Design review of a minibinder against an actinomycete protein-ADP-ribose hydrolase

The target was a protein-ADP-ribose hydrolase from Actinomycetes, with this sequence: MDGDGGDPGRCLQIVLAELERDGTAAVLSRSLQHLSGDLGKDRELLRALLTIRGPRALSGPAEAALDLLLEAERADRTVVAPATLPRTHGRVVIWRGDTTLLGADAVVNAANDRMLGCFIPFHRCIDNAIHSAAGPRLRRDCDQLMRLQRQAIGLPTEPTGRAKATRGYHLPARYVIHTVGPIVHHTLTAAQREALASCYRSCLDLAARLPSVRSIGICAISTGVFGFPRDAAARIAVATVDTWLAEHPGRLDQIVLNPFTSEDEVDYRNAAADHRWEHA

The starting binder was: MKKEEKELKEFFLENIEKVLDAEDPLPIIEQFIFVLEELEKNPLVKKKMKILIAALKDLLRKLASSPDYKKKAKKYKKEIRKLIKKVVKYLEKN

A model of the two together, with the target as the first chain:
Amino acid sequence: MDGDGGDPGRCLQIVLAELERDGTAAVLSRSLQHLSGDLGKDRELLRALLTIRGPRALSGPAEAALDLLLEAERADRTVVAPATLPRTHGRVVIWRGDTTLLGADAVVNAANDRMLGCFIPFHRCIDNAIHSAAGPRLRRDCDQLMRLQRQAIGLPTEPTGRAKATRGYHLPARYVIHTVGPIVHHTLTAAQREALASCYRSCLDLAARLPSVRSIGICAISTGVFGFPRDAAARIAVATVDTWLAEHPGRLDQIVLNPFTSEDEVDYRNAAADHRWEHA
Amino acid sequence: MKKEEKELKEFFLENIEKVLDAEDPLPIIEQFIFVLEELEKNPLVKKKMKILIAALKDLLRKLASSPDYKKKAKKYKKEIRKLIKKVVKYLEKN
Repeated sequence: MDGDGGDPGRCLQIVLAELERDGTAAVLSRSLQHLSGDLGKDRELLRALLTIRGPRALSGPAEAALDLLLEAERADRTVVAPATLPRTHGRVVIWRGDTTLLGADAVVNAANDRMLGCFIPFHRCIDNAIHSAAGPRLRRDCDQLMRLQRQAIGLPTEPTGRAKATRGYHLPARYVIHTVGPIVHHTLTAAQREALASCYRSCLDLAARLPSVRSIGICAISTGVFGFPRDAAARIAVATVDTWLAEHPGRLDQIVLNPFTSEDEVDYRNAAADHRWEHA
Repeated sequence: MKKEEKELKEFFLENIEKVLDAEDPLPIIEQFIFVLEELEKNPLVKKKMKILIAALKDLLRKLASSPDYKKKAKKYKKEIRKLIKKVVKYLEKN
């Protein structure tokens, strides 16, 4: 019965059975005894269950089955190599696309200050997309980092403008760099502008300390539910990235500014067109 | 021993082996270095402790930058463990 660990339907069954046994399914008021048999519906259920699940380990067999499922799913998708993308200027690329398919050495996640991902099933955000594609070991690594700083310095949340690295697991990227952008409720302040610039600097400084990282993809930070005005955010991203590259002429082959929406892409391209570039 | 110093002692004792045994240790090393930098900035941390922290931070940076980490890592890991024993001993004394 367990002779074909590569069968996606079988792997899905193994993991869903684990999530029934460990009580995760009960949180969504679901009984897995009535699985639909529709592979697409059951796969979406798995995503929802993993989204709400805390950073607990899976059993060895469930972990192995999930790893096989996620690797098979990635193998069916086309990974985008940053080196093949048209350059906007020097080492800067603007590319609208799915961050989870970007073959950069590192990708940036726009995180909340708990650093554990999004827990809202099917919420359309980069944080959920990255955690779902990487798999639940990403959340466990994030939990480990936050436990260390809470234990050592009493800091239970991540300050705005800072960044932390984790392994990428089932992403094409080797690392994920998580950053917490400013939340804008009212008029955008100078402090909030500086906090956003700090996100870019912190992510790039951290990437530069990871020897295998020569390319990085950076999603829009703070422009979704965090409320940062898109045009201002794009201009800060372009200016901060350019200044950093001018200060580090031999580090990183490409920085991919990676908007998700066509509106964000337009804002990035306008910012780049208006910008006076410092780096070559 | 003050509560903060007891917690710091436990931090070093409980977590260093997780850093040294990790399959890809660079993310966890960067987090450890961040914590040490924040401790260096804390005015309540004594000067002798800051000297030990700076030395530990230097060894972690050397470990993280080693291109042949398995060959050189054994030496750096030994020195890191030795320095952590000094850190723990200092915390117990004070």

All structures and effects on binding described here were computed, not measured.

The binder bearing E30Y was predicted to engage the target more tightly than the starting design. On binder helix 2, E30 had touched target L206 and formed a salt bridge with R209. The tyrosine lay against both, reached target L210 and traded the salt bridge for a hydrogen bond to the R209 backbone. Broader nonpolar contact may have outweighed the lost charge pair. This mutant became the working design.

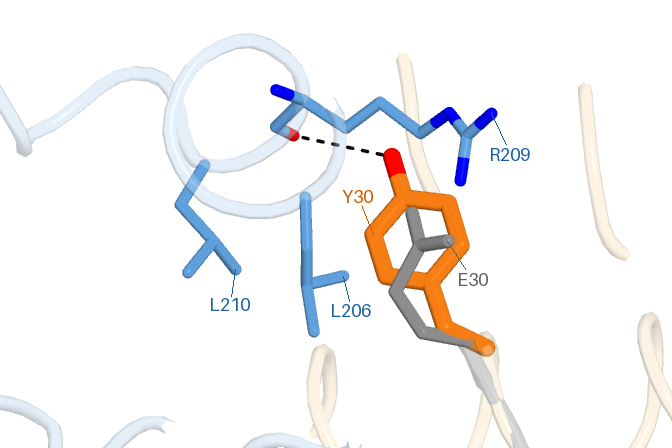
E30Y beside target L206, R209 and L210, with the old side chain gray, the new one orange and target residues blue. Dashes in these pictures mark polar contacts in a single prediction; only those that persist from model to model count as bonds in the text.

Next came E7S, L26M and V35I, which left predicted affinity about level with the working design. On helix 2, I35 added target L148 to the valine's contacts with Q149 and A152, while M26 kept target L210 but lost P211. On helix 1, S7 gave up faint contacts with target R147 and Q151. Small gains and losses may have cancelled, and none of the substitutions was kept.

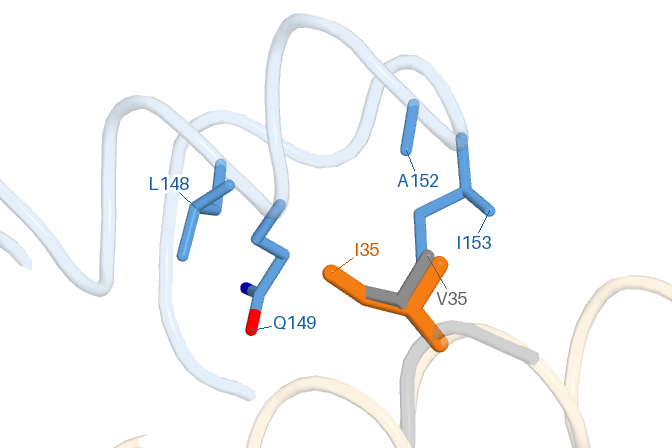
V35I with target L148, Q149, A152 and I153.

The modelled affinity of the D24E, V35A and L39F mutant was far lower than that of the working design, and it was dropped. It could not be placed reliably on the target. Previously, binder loop residue D24 had formed a salt bridge with target R174 and a hydrogen bond with Y175, V35 had met target Q149 and A152, and L39 had met target I153. Disturbing any of these could have caused the loss.

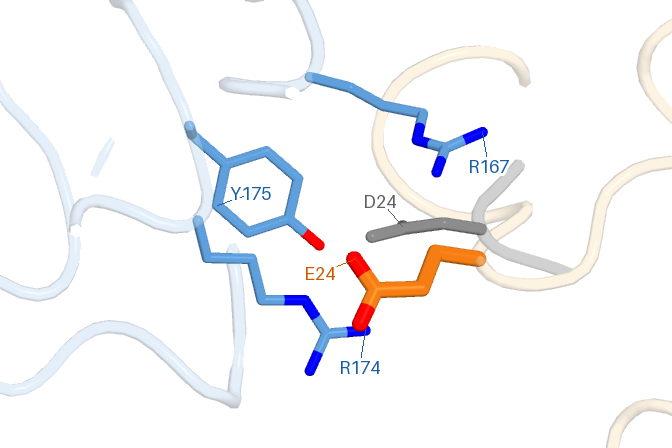
D24E laid onto the working design's pose, with target R167, R174 and Y175.

Against the working design, N15S, Q31W and V35M were predicted to make a poorer binder. Q31, on helix 2, had hydrogen bonded to target Q149, K164 and the L145 backbone. Tryptophan lost those bonds, although it reached target M115 and M146 and bonded to the A165 backbone. On helix 1, S15 lost a hydrogen bond to target Q144, while M35 exchanged target A152 for L148 and I153. The lost polar contacts were a plausible cause, and all three substitutions were discarded.

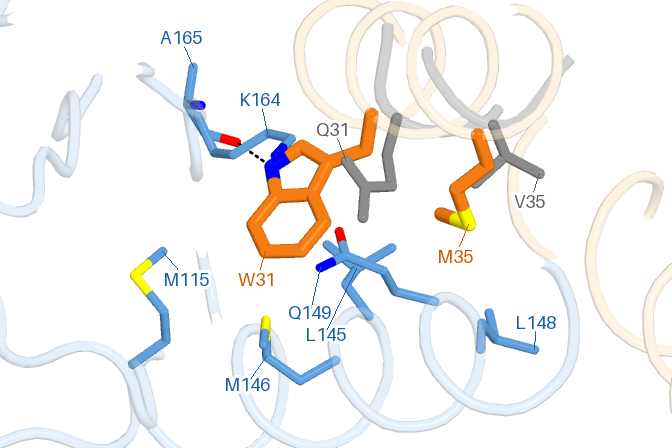
Q31W and V35M with target M115, L145, M146, L148, Q149, K164 and A165.

I28W brought an improvement in computed affinity over the working design. The isoleucine on helix 2 had contacted only target Q144, whereas the tryptophan spanned D141, Q144, L145 and L148 along a target helix. Its broad ring probably covered surface that the smaller side chain could not reach. W28 was carried forward.

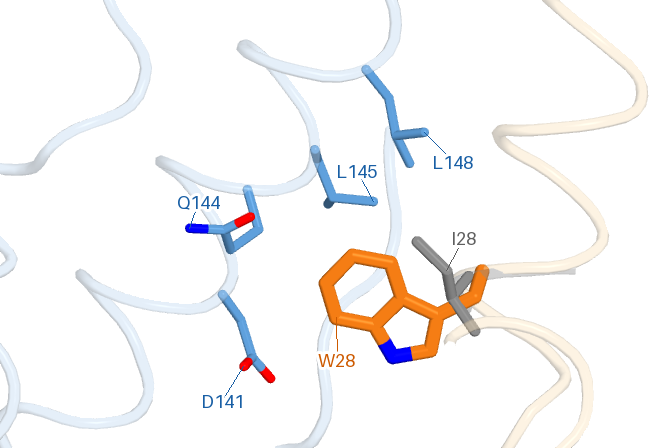
I28W with target D141, Q144, L145 and L148.

With A64L, the binder was expected to hold the target less tightly than the working design did. Neither side chain at this helix 3 position made lasting contact with the target. Binder F34 lost a contact with target L155, but the contacts offered no clear explanation. Alanine stayed.

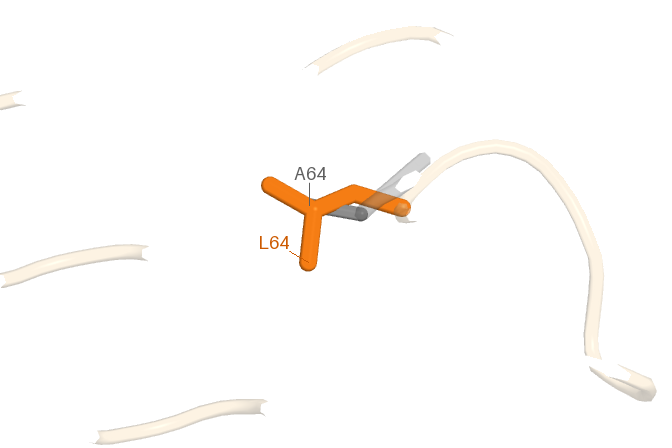
A64L, with no target residue close enough to be drawn.

L8W, N15S and L39F were tried together, and predicted affinity was roughly maintained. On helix 1, W8 kept the contact with target A152 and added a hydrogen bond to its backbone, while S15 lost a hydrogen bond to target Q151 and only grazed L148. Position 39 shifted from target I153 to A152. The exchanges may have balanced, and the working design was unchanged.

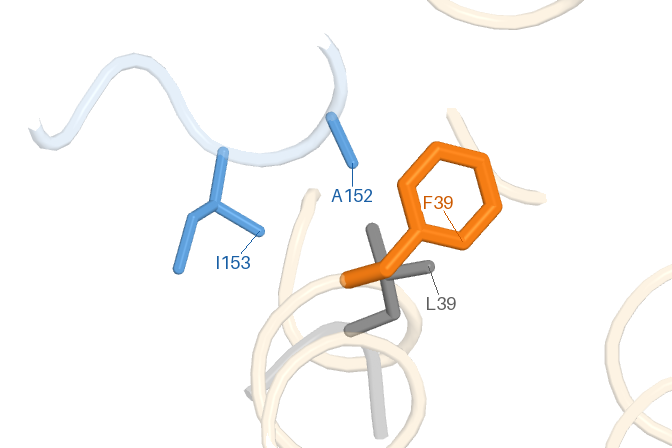
L39F with target A152 and I153.

The L26Y, Y30I and V35L mutant had a higher modelled affinity than the working design. L35 added target L148 and I153 to Q149 and A152. I30 lost the hydrogen bond to the target R209 backbone but lay against L206, R209 and L210, and Y26 kept target P211 while releasing L210. Better aliphatic packing against both target helices was a likely reason, though no single substitution could be credited. All three were carried forward.

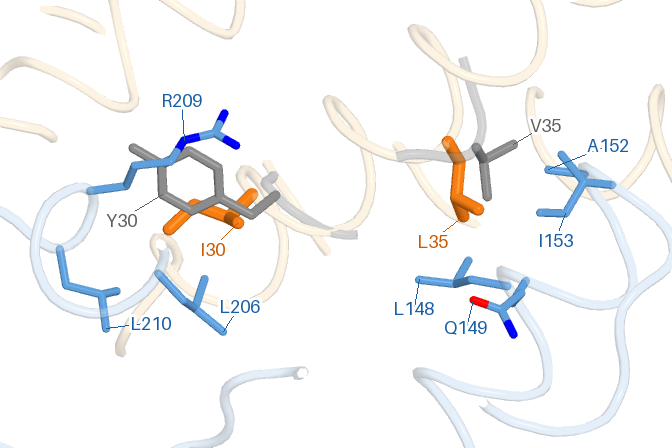
V35L and Y30I with target L148, Q149, A152, I153, L206, R209 and L210.

Relative to the working design, Y26L, P27G and I33F were predicted to leave a far poorer binder, and were rejected. No dependable complex emerged. P27, early in helix 2, had rested against target A165, T166 and Y175, and glycine would remove that ring and loosen the backbone. That made P27G the main suspect, since leucine had served at position 26 before and I33 had no lasting target contact, although a bulkier F33 could also have disturbed the binder.

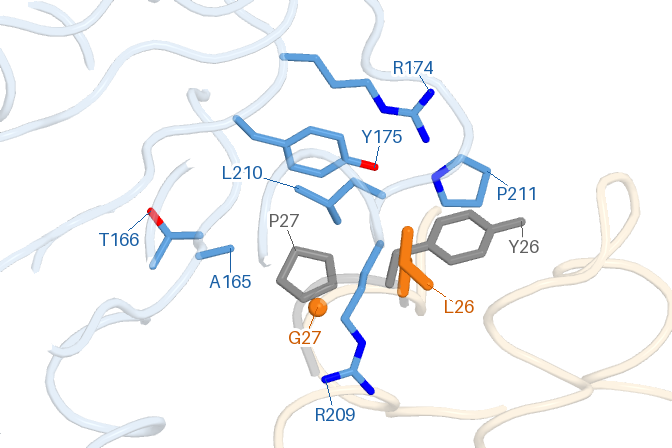
P27G and Y26L laid onto the working design's pose, with target A165, T166, R174, Y175, R209, L210 and P211.

For E10K, F34L and M49L, the computed result was a gain in affinity over the working design. On helix 2, F34 had leaned on target R162, whereas L34 only brushed target L206 and R209. Binder E37 gained a salt bridge with target R209, and I30 lost target L206. Position 10 still only grazed target Q151, and position 49 on helix 3 remained out of steady contact. The new salt bridge may have helped, but its cause was not isolated. All three joined the working design.

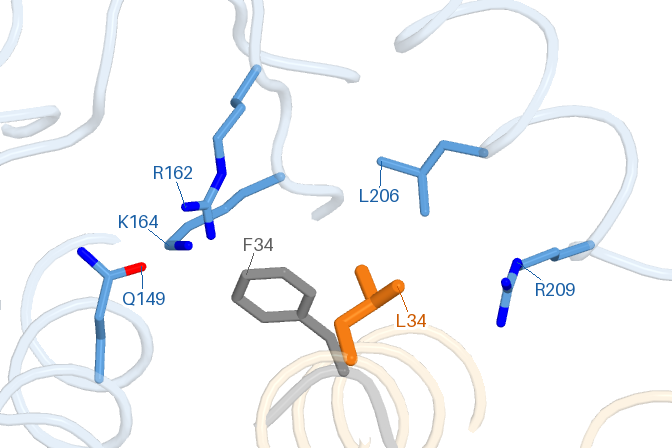
F34L with target Q149, R162, K164, L206 and R209.

The binder carrying W28D was predicted to engage the target less tightly than the working design. Aspartate gave up the ring's contacts with target D141, Q144, L145 and L148. It formed a salt bridge with target R167, but binder E23 lost its own bridge to that arginine. The substitution apparently sacrificed packing merely to replace one charge pair with another, and W28 was retained.

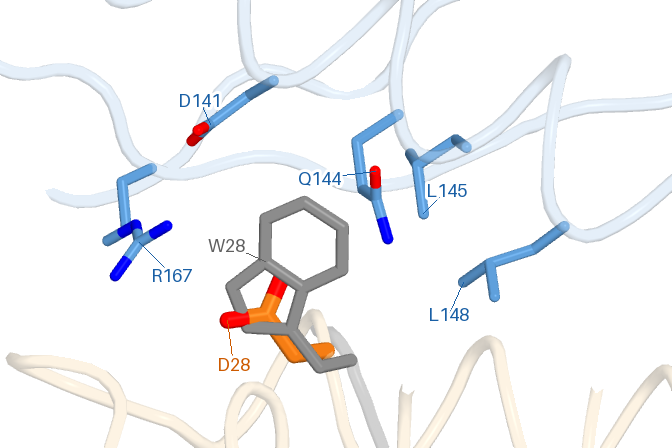
W28D with target D141, Q144, L145, L148 and R167.

Y26K followed, and predicted affinity worsened. Both side chains contacted target P211, so the contacts alone did not explain the decline. A flat aromatic ring may suit the proline better than a flexible, charged chain does. The working design kept Y26.

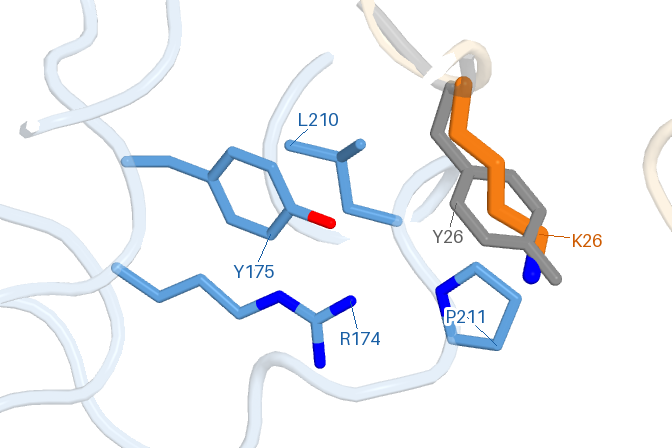
Y26K with target R174, Y175, L210 and P211.

Compared with the working design, the D24L, I30Y and E37M mutant had far lower modelled affinity, and was set aside. Its position on the target was uncertain. Leucine could not reproduce the polar bonds from D24 to target R174 and Y175, nor methionine the salt bridge from E37 to target R209. Tyrosine had been accommodated at position 30 earlier, so removal of one or both acids seemed the likelier cause.

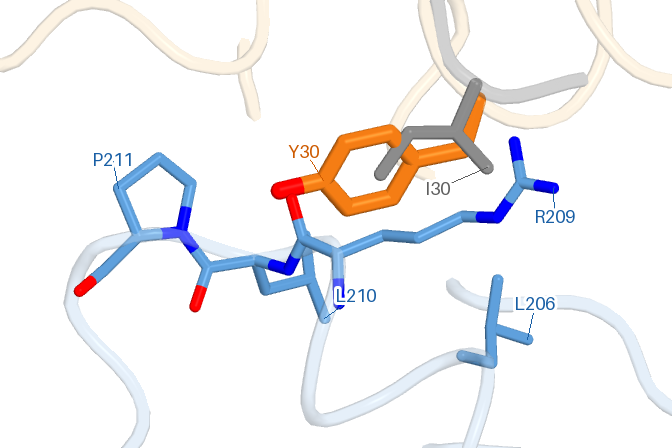
I30Y laid onto the working design's pose, with target L206, R209, L210 and P211.

Against the working design, E38I was predicted to leave binding essentially unchanged. Glutamate and isoleucine at this helix 2 position both touched target I153, suggesting that the contact did not need a charge. The substitution was not adopted.

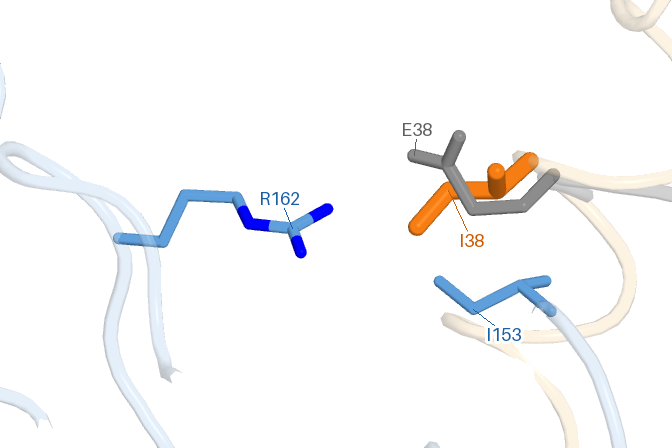
E38I with target I153 and R162.

Q31R produced a steep decline in computed affinity from the working design, and was not kept. No reliable bound arrangement was found. Q31 had sat among target L145, L148 and K164, hydrogen bonded to the L145 backbone. Arginine was probably too long for that site, and its charge may have been repelled by the lysine.

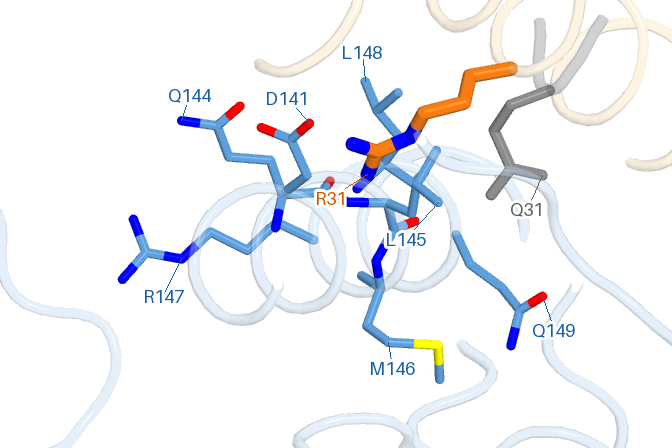
Q31R laid onto the working design's pose, with target D141, Q144, L145, M146, R147, L148 and Q149.

The best design overall carried E10K, L26Y, I28W, E30I, F34L, V35L and M49L. It was predicted to bind far better than the start, in a confidently modelled complex. Its sequence was: MKKEEKELKKFFLENIEKVLDAEDPYPWIIQFILLLEELEKNPLVKKKLKILIAALKDLLRKLASSPDYKKKAKKYKKEIRKLIKKVVKYLEKN

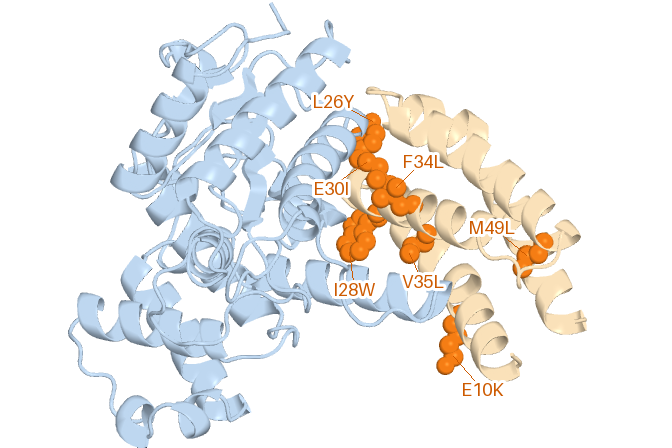
The final complex, with the target pale blue, the binder pale orange and side chains that differ from the start as orange spheres.

The predictions favored a binder whose helix 2 laid nonpolar side chains against two target patches. Along the target helix from D141 to I153, that meant tryptophan at binder position 28, supported by single substitutions, and leucine at 35, which arrived with other changes. Around target L206 to P211, it meant tyrosine or isoleucine rather than glutamate at 30, and tyrosine rather than lysine at 26. From helix 1, binder F11 and N15 added contacts with target L148 and Q151.

The favored design also kept glutamine at 31 for the target L145 backbone, proline at 27 against target A165, T166 and Y175, and acids at 23, 24 and 37 facing target R167, R174 and R209, respectively. Position 38 accepted glutamate or isoleucine. The predictions argued most directly against arginine at 31, and also against aspartate at 28 and leucine at 64. Replacing D24, P27 or E37, or shrinking position 35 to alanine, looked risky, though each was tested only alongside other substitutions.